Changes to a nanobody against a transposase IS200-like domain-containing protein

Target, a transposase IS200-like domain-containing protein: MPVNEKYIQDFAENEFMHIICKSVTGSLLFQNDHNKSYFLKKYAQYSFGYMDTYCYILIQNHVHLLVKCVSEHSLTLNLKSIGTDHLKTHQKKYLDKEISFSEALEFQMKDFFISYAMAFNKETSRSGSLFINPFRRIRIQNDLHLQQTIIYIHANAIKHGLCKNIEDVEWSSYKPLLSIKKTKLKREELMEYFGGRDNFIAMHKTQIDYFYLNSFEID

Starting nanobody, numbered sequentially along its chain: QVQLQESGGGLVQAGGSLRLSCTTSGFTVSFHDNSWFRQAPGEEREFVGEIYGNSDDTRYADSVKGRFTISRDNAKNTFYLQMNSLKTEDTAVYYCARRTNFRRDSNGESYYDPWGQGTQVTVSS

Here is the predicted structure of the unmutated complex.
């Protein structure tokens, strides 16, 4: 199946990316909470040293991630610290300048998707591709685009009927970002982009009220 | 309002030392990569060095490696350029700049916004 190339943008150092991965038609990515927990565990493992995670949501047939790519300098240091015997082929190629920074991040994410798909297929006695290839990634262009993408990701649970109130959403970054508990999410930096915690909440509520008002008027 | 302001420039003898400061406001200094540039009269603006926001790691232009050091004080929202073993060819206006998280210029190079107003460093023989 051909893909629309405007949704397959290059990773670039220090830039935010909206990553979307979807299951093939007729398949779900998750059958239960154990699958979702495993997905996040493997994602954390594969993304470490490549990108920082700001926002996410796990939906039955697709996932949204908002990430910021590390610098090329940081990636080089992280890969050198692993040791030659533990590097994957694409990691060696990146250090040897045979592939670009964008290709290094793309191949790492592909390895993550393959790892999850193999485990899911084995558990569910499924075969064949689980994810639509290539996965979509869209560069964030400015502060407004960043804010709107974060709100869009968190509101996606309401759009898909998973909950009525954003405060009740599960398997998303919304509650972890508002919690005082330790998180691997870039909470403090994300809140700075909204002008603080109160403004973050108010801006999310505004988007939910918009959806509610439109739904009510349709009835 | 996002702002950067350089200070600490001046006249110094060759072989001497000078420390520049870049005081930032309107953003948290550790959330961005921040850089020093310089421009001698009639020359293009030249990259000097950078401190990464996600770590204390630094990188430098070949012409200043081993002589210049960049550091950051998060509590003061300030980053610094320590210049040692100064040479007459280091004479320039020095600028600090924040690397943006969103845009590349038309050539695919990193985009810096905002820039400081610059501070003159003059190294006499």
């Amino acid at each position: 199946m051909p893909v629309n190339e405007k949704y397959i943008q290059d990773f670039a150092e220090n830039e935010f990316m909206h990553i979307i991965c979807k299951s093939v038609t007729g398949s779900l990515l998750f059958q239960n909470d154990h699958n979702k927990s495993y997905f996040l565990k493997k994602y954390a493992q594969y993304s470490f040293g490549y990108m920082d995670t700001y926002c996410y949501i796990l939906i039955q047939n697709h996932v949204h991630l908002l990430v910021k790519c590390v610098s090329e300098h940081s990636l080089t240091l992280n890969l050198k610290s692993i040791g030659t015997d533990h590097l994957k082929t694409h990691q060696k190629k990146y250090l040897d300048k045979e592939i670009s920074f964008s290709e290094a991040l793309e191949f790492q994410m592909k390895d993550f998707f393959i790892s999850y798909a193999m485990a899911f297929n084995k558990e569910t006695s499924r075969s064949g591709s689980l994810f639509i290839n290539p996965f979509r990634r869209i560069r964030i262009q400015n502060d407004l685009h960043l804010q709107q993408t974060i709100i869009y990701i968190h509101a996606n649970a309401i759009k898909h009927g998973l909950c009525k109130n954003i405060e009740d959403v599960e398997w998303s970054s919304y509650k972890p970002l508002l919690s005082i508990k330790k998180t691997k999410l870039k909470r403090e930096e994300l809140m700075e982009y909204f002008g603080g915690r109160d403004n973050f909440i108010a801006m999310h509520k505004t988007q939910i009220d918009y959806f509610y008002l439109n739904s009510f008027e349709i009835d | 309002q996002v702002q950067l302001q350089e200070s600490g420039g001046g006249l110094v003898q060759a072989g001497g030392s000078l420390r520049l400061s870049c005081t930032t406001s309107g953003f948290t200094v550790s959330f961005h990569d921040n850089s020093w540039f310089r421009q001698a009269p009639g020359e293009e603006r030249e990259f000097v060095g950078e401190i990464y926001g996600n770590s204390d790691d630094t990188r430098y232009a070949d012409s200043v490696k081993g002589r210049f050091t960049i550091s950051r004080d998060n509590a003061k929202n300030t980053f610094y350029l320590q210049m040692n073993s100064l040479k007459t060819e280091d004479t320039a206006v020095y600028y600090c700049a924040r690397r943006t998280n969103f845009r590349r210029d038309s050539n695919g190079e990193s985009y810096y916004d905002p820039w400081g107003q610059g501070t003159q460093v003059t190294v006499s023989s």

Nothing here is measured in a laboratory; the structures and the effects on binding are all computed predictions.

Q: What does H32R, in the binder's CDR1, do to the starting design?

A: The variant is predicted to bind far better. H32 only grazes target Y193, whereas R32 lies against it and forms a salt bridge with target D143. Arginine's reach and positive charge probably account for the gain, though the pose also shifts. Binder F31 gains a backbone hydrogen bond to target Y193, binder N54 meets target K68, binder Y52 moves from target S71 and H73 to N14, and binder D33 loses its hydrogen bond to that same N14. This variant becomes the running best.

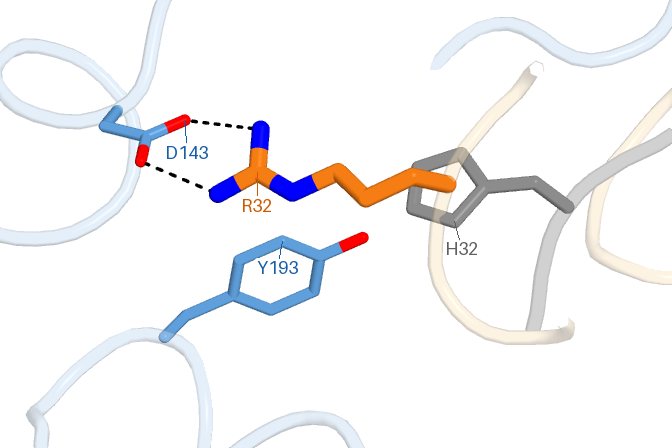
H32R with target D143 and Y193, showing the old side chain in gray, the new one in orange and target residues in blue. Dashes in these pictures mark polar contacts in a single prediction; the text goes by what most predictions agree on, which may be fewer bonds.

Q: How does R103T, in CDR3, compare with the running best?

A: Its predicted effect is positive. R103 rests against target R139 and Q141, placing two positive charges close together. T103 still touches both residues and adds target E15, although a main-chain hydrogen bond with Q141 is lost. Relief of the charge repulsion seems to outweigh that loss. R103T joins H32R in the running best.

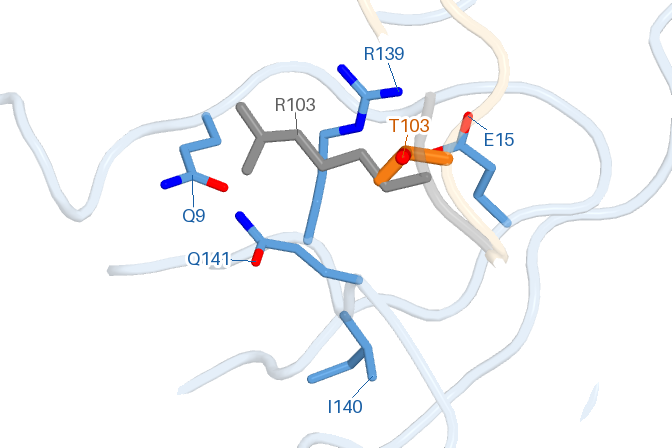
R103T with target Q9, E15, R139, I140 and Q141.

Q: What follows from F31Y, in CDR1?

A: Predicted binding is essentially unchanged. Like phenylalanine, tyrosine lies against target E188, E189 and E192 and keeps the backbone hydrogen bond to target Y193. The ring appears to do the work, with the added hydroxyl finding no new partner. The running best keeps F31.

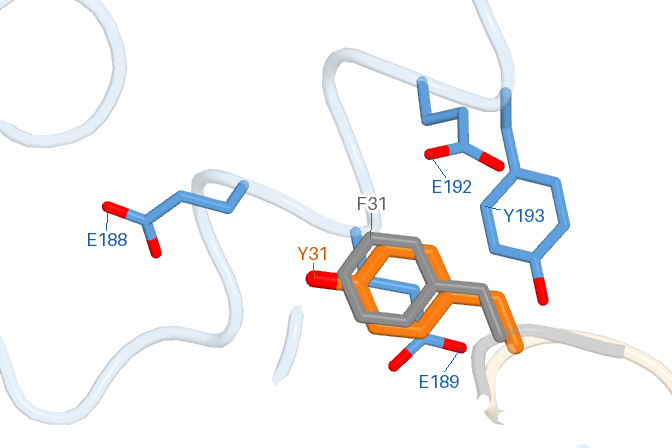
F31Y with target E188, E189, E192 and Y193.

Q: How does the binder fare with R32M, in CDR1?

A: It is predicted to bind far worse. No reliable pose emerges, so the methionine's contacts cannot be described. Methionine is long and flexible but uncharged, and cannot replace the arginine's salt bridge to target D143. This suggests that a side chain able to lie against target Y193 is not enough without the charge. R32 stays.

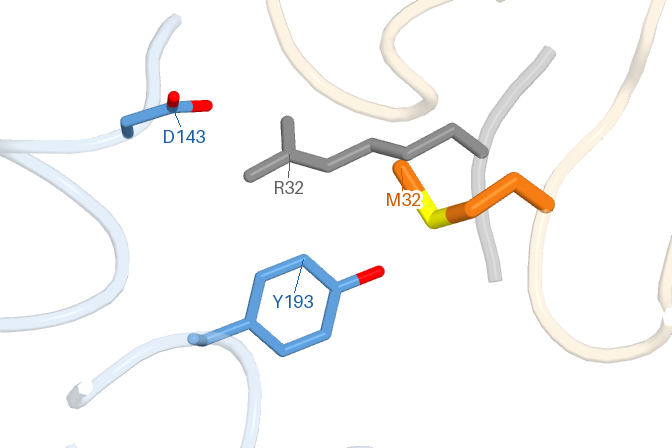
R32M with target D143 and Y193.

Q: What is the effect of T28E, also in CDR1?

A: The predicted effect is strongly negative. T28 holds target E192 through both a backbone hydrogen bond and a side-chain one, and E28 retains only the first. Threonine's hydroxyl can donate a hydrogen bond to a carboxylate, while glutamate brings a second negative charge that probably repels it. The change is dropped.

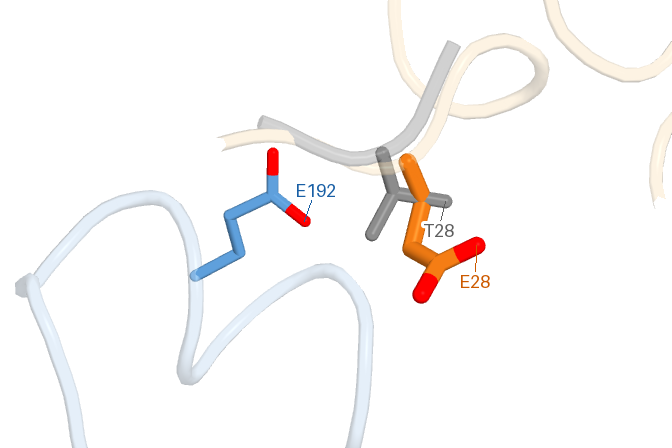
T28E with target E192.

Q: What happens with F31H, in CDR1?

A: This variant is predicted to bind worse. H31 keeps contact with target E189 and E192 and the backbone hydrogen bond to target Y193. It even adds a hydrogen bond to E192, but no longer reaches target E188. Broad coverage of this helical surface by a larger ring may be worth more than the added polar contact. F31 remains.

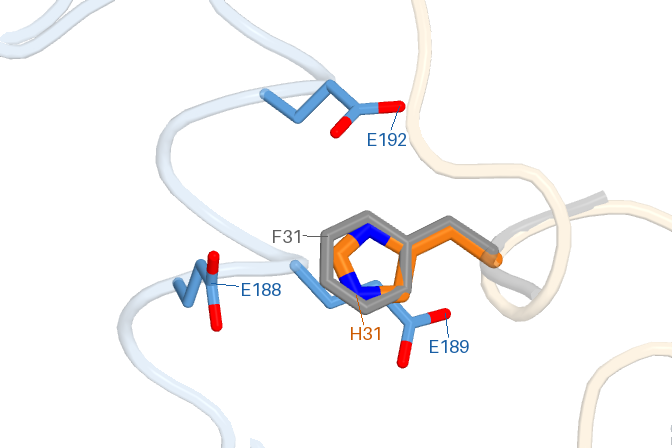
F31H with target E188, E189 and E192.

Q: How does F31Y/R32M/Y52S/R104L, spanning all three CDRs, compare?

A: The combination is predicted to bind far worse, and it cannot be placed on the target with any certainty. In the running best, F31 covers the target's glutamate-rich helix, R32 pairs with target D143, Y52 leans on target N14, and R104 brushes target E15 and R139. Alone, F31Y is neutral and R32M is very damaging, so losing the salt bridge could be enough to explain the result. The effects of Y52S and R104L cannot be separated out, and none of these changes is kept.

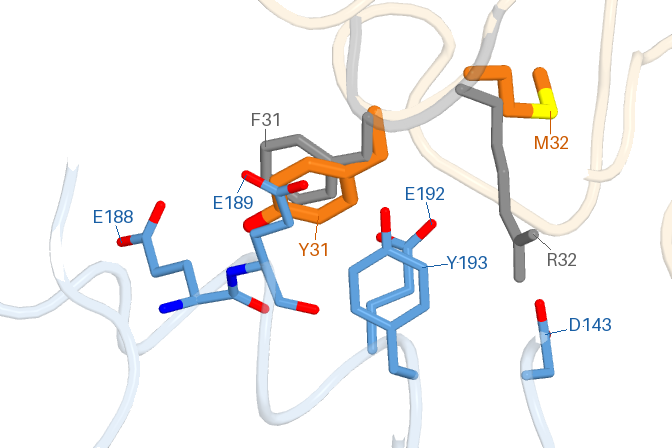
F31Y and R32M, with the variant laid onto the earlier design's pose, beside target D143, E188, E189, E192 and Y193.

Q: What does F31K, in CDR1, do?

A: It has a large negative effect on predicted binding. Lysine might seem a natural partner for target E188, E189 and E192, yet K31 makes no lasting contact where phenylalanine touches them all. Binder Y52 and N54 also lose their hold on target N14, while binder T100 gains a main-chain hydrogen bond with target D143. Together with the tyrosine and histidine variants, this suggests that position 31 needs a broad ring to lie on the glutamates more than an opposite charge. The running best is unchanged.

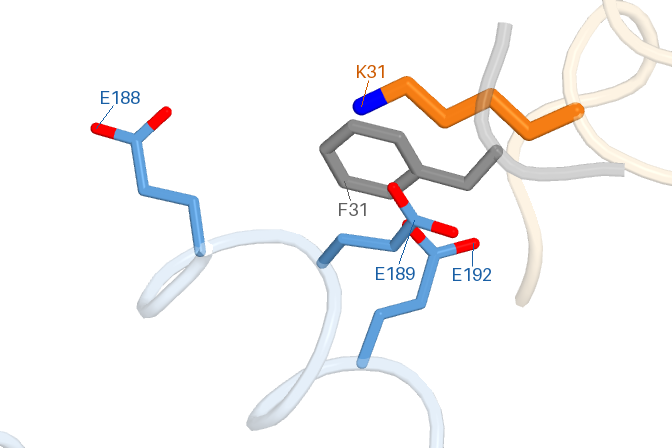
F31K with target E188, E189 and E192.

Q: What comes of F27H/F31L/Y52F/T103I, with changes in each CDR?

A: The variant is predicted to bind far worse, and it adopts a different pose. H27, like F27, only skims target E192. L31 leaves the glutamates and touches target Y193, and F52 sits on target L144 instead of N14. I103 abandons target E15, R139 and Q141 for contact with Y210 and a backbone hydrogen bond to Q207. Losing the ring at position 31 may help dislodge the binder, but no single change can be blamed. The set is discarded.

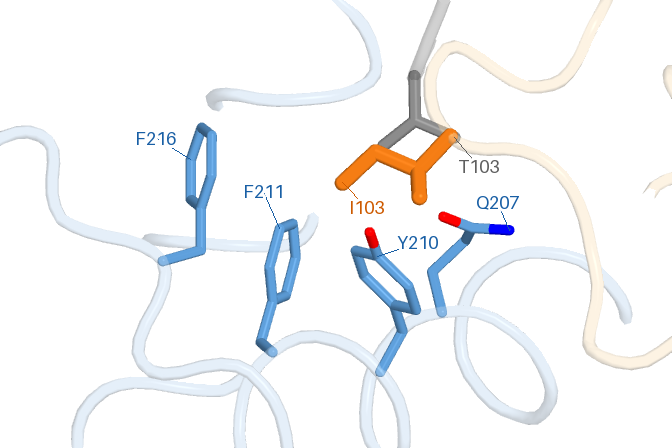
T103I, with the old binder laid onto the new pose, beside target Q207, Y210, F211 and F216.

Q: How does R104E, in CDR3, affect the design?

A: The predicted effect is strongly negative, with no dependable pose. R104 makes only glancing contact with target E15 and R139, so its contacts do not explain a loss this large. One possibility is that glutamate is repelled by target E13 and E15. R104 is retained.

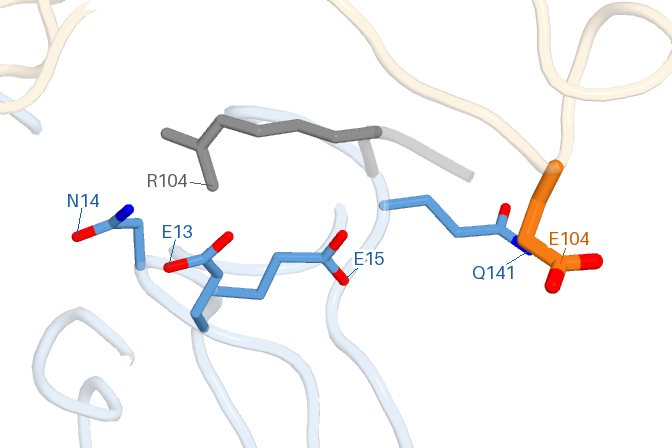
R104E, with the variant laid onto the earlier design's pose, beside target E13, N14, E15 and Q141.

Q: What about T28Y, in CDR1?

A: The binder is predicted to bind far worse, and its position on the target becomes uncertain. Tyrosine has a hydroxyl, but carries it at the end of a bulky ring, probably too far out to reproduce threonine's hydrogen bond to target E192. As with T28E, the likely lesson is that this spot suits a small hydrogen-bond donor. T28 stays.

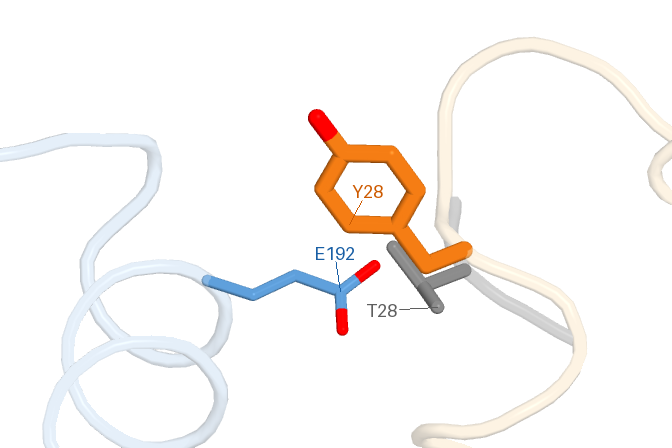
T28Y with target E192.

Q: How does T28I/R32Y/N54R/R104K, spread over the three CDRs, fare?

A: Its predicted effect is large and negative, and no trustworthy pose is found. Isoleucine lacks the hydroxyl that T28 offers target E192, and tyrosine lacks the charge that R32 offers target D143. Binder N54 hydrogen-bonds to target N14 and the backbone of C69 and touches K68, so an arginine there could crowd the site or repel that lysine. R104K preserves the charge of a lightly contacting residue. Several causes are plausible, none is isolated, and the running best stands.

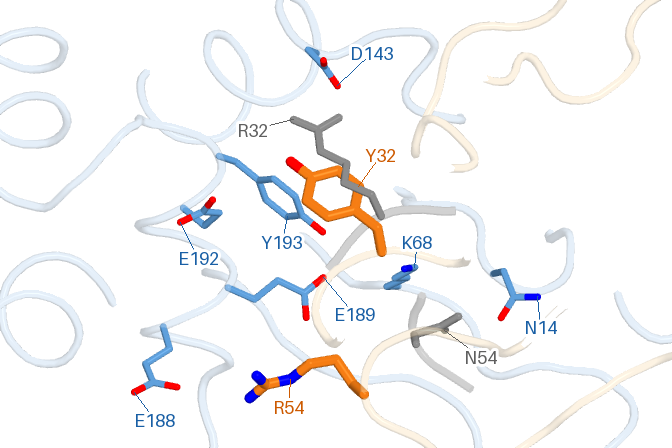
N54R and R32Y with target N14, K68, D143, E188, E189, E192 and Y193.

Q: What results from S30R/S55D/T100I/Y111D, again across the three CDRs?

A: This variant is predicted to bind better. Where S30 has no stable contact, R30 forms a salt bridge with target E188. S55 only brushes target N14 and S71, whereas D55 accepts hydrogen bonds from target S71, including its backbone, and S74. Position 100 remains a marginal contact near target N142 and D143, and position 111 has no steady partner before or after. Elsewhere, binder Y52 gains a hydrogen bond to target E13, and binder N54 stops resting on target N14. The new polar contacts of R30 and D55 are plausible contributors, but neither is tested alone. All four changes enter the running best.

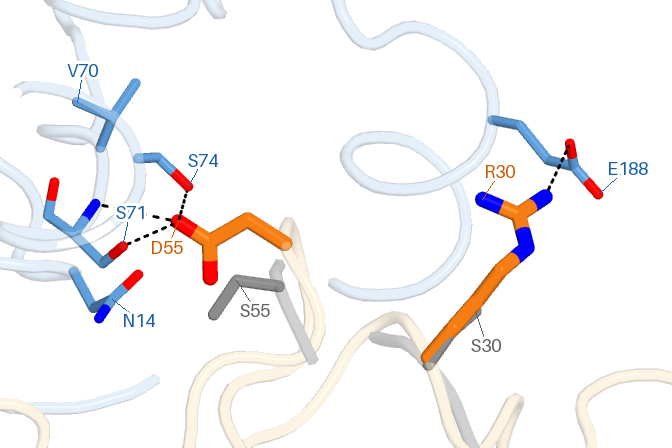
S55D and S30R with target N14, V70, S71, S74 and E188.

Q: What is the effect of D33P/N54D/N101G/F102L, which alters each CDR?

A: The variant is predicted to bind far worse. F102 nestles among target F16, I140, Q141, N142, D143, L146 and Y193. The smaller L102 keeps the main-chain hydrogen bond with Q141 but no longer reaches D143 or Y193. D54 loses the asparagine's contact with target K68 and only grazes K186. Position 33 still has no firm contact and position 101 still skims target Q141, though proline and glycine could alter how the loops bend.

Binder Y52 switches its hydrogen bond from target E13 to K68, binder D55 and R104 lose bonds to the target backbone, and binder D105 comes near the like-charged target E15. The damage cannot be assigned to one change, and none is carried forward.

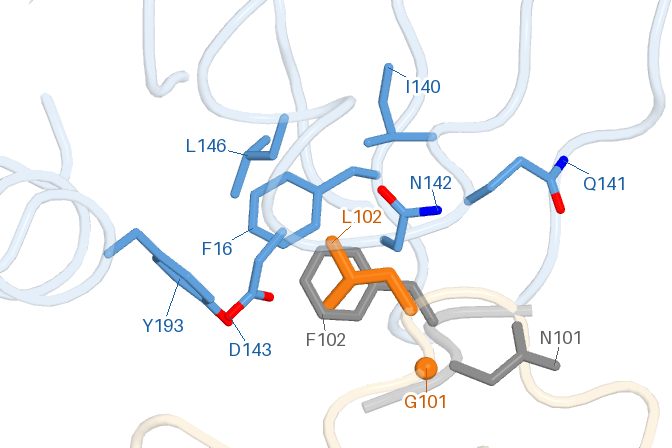
F102L and N101G with target F16, I140, Q141, N142, D143, L146 and Y193.

Q: How does Y52L, in CDR2, compare with the running best?

A: The predicted effect is negative. Y52 lies against target E13, N14 and S71 and hydrogen-bonds to E13, while L52 touches only N14. Binder N54 also loses target K68 and binder R104 loses a backbone hydrogen bond to target E15, although binder T103 gains one to target R139. Tyrosine's reach and hydroxyl probably suit this polar patch better than a shorter, nonpolar side chain. Y52 is kept.

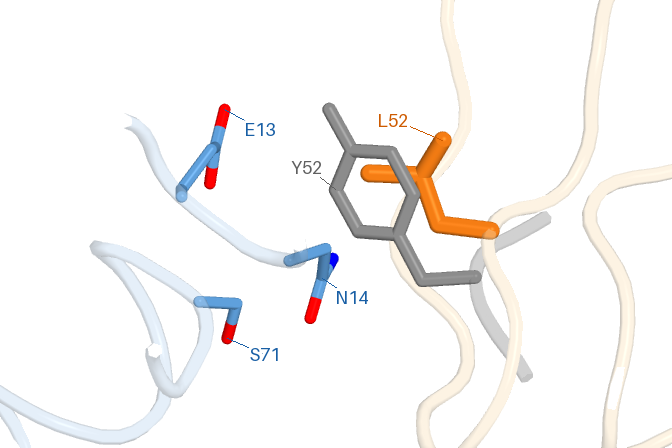
Y52L with target E13, N14 and S71.

The best design overall carries S30R/H32R/S55D/T100I/R103T/Y111D. It is predicted to bind far better than the start, and its interface is modelled with confidence.

Final sequence: QVQLQESGGGLVQAGGSLRLSCTTSGFTVRFRDNSWFRQAPGEEREFVGEIYGNDDDTRYADSVKGRFTISRDNAKNTFYLQMNSLKTEDTAVYYCARRINFTRDSNGESDYDPWGQGTQVTVSS

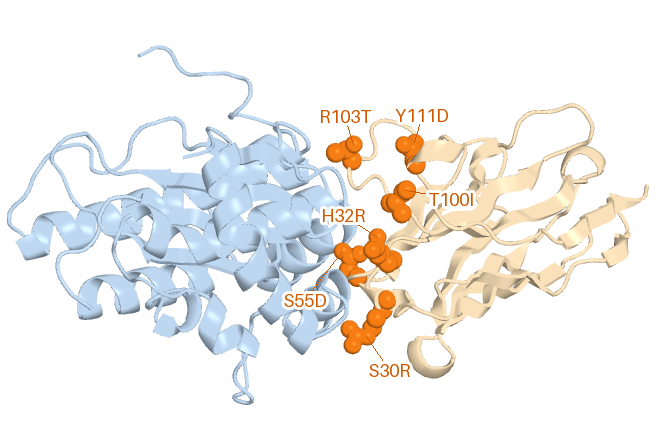
The whole final complex, with the target pale blue, the binder pale orange and the side chains that differ from the start as orange spheres.

The predictions favor a CDR1 fitted to the target's acidic surface: a small hydroxyl side chain at binder position 28 for target E192, phenylalanine or tyrosine at 31 across target E188, E189 and E192, and arginine at 32 for target D143. In CDR2 they favor tyrosine at 52 beside target E13 and N14. In CDR3 they favor a small neutral residue at 103 next to target R139, and keeping arginine at 104. Support comes only from combined changes for arginine at 30 facing target E188, aspartate at 55 facing target S71 and S74, and phenylalanine at 102 against target F16, I140 and L146.

The predictions argue against acidic or bulky residues at binder position 28, shrinking or removing the ring at 31, losing the charge at 32, leucine at 52, arginine at 103 and reversing the charge at 104. Positive charge appears to help where it reaches a specific partner, and an acidic neighborhood alone does not guarantee that.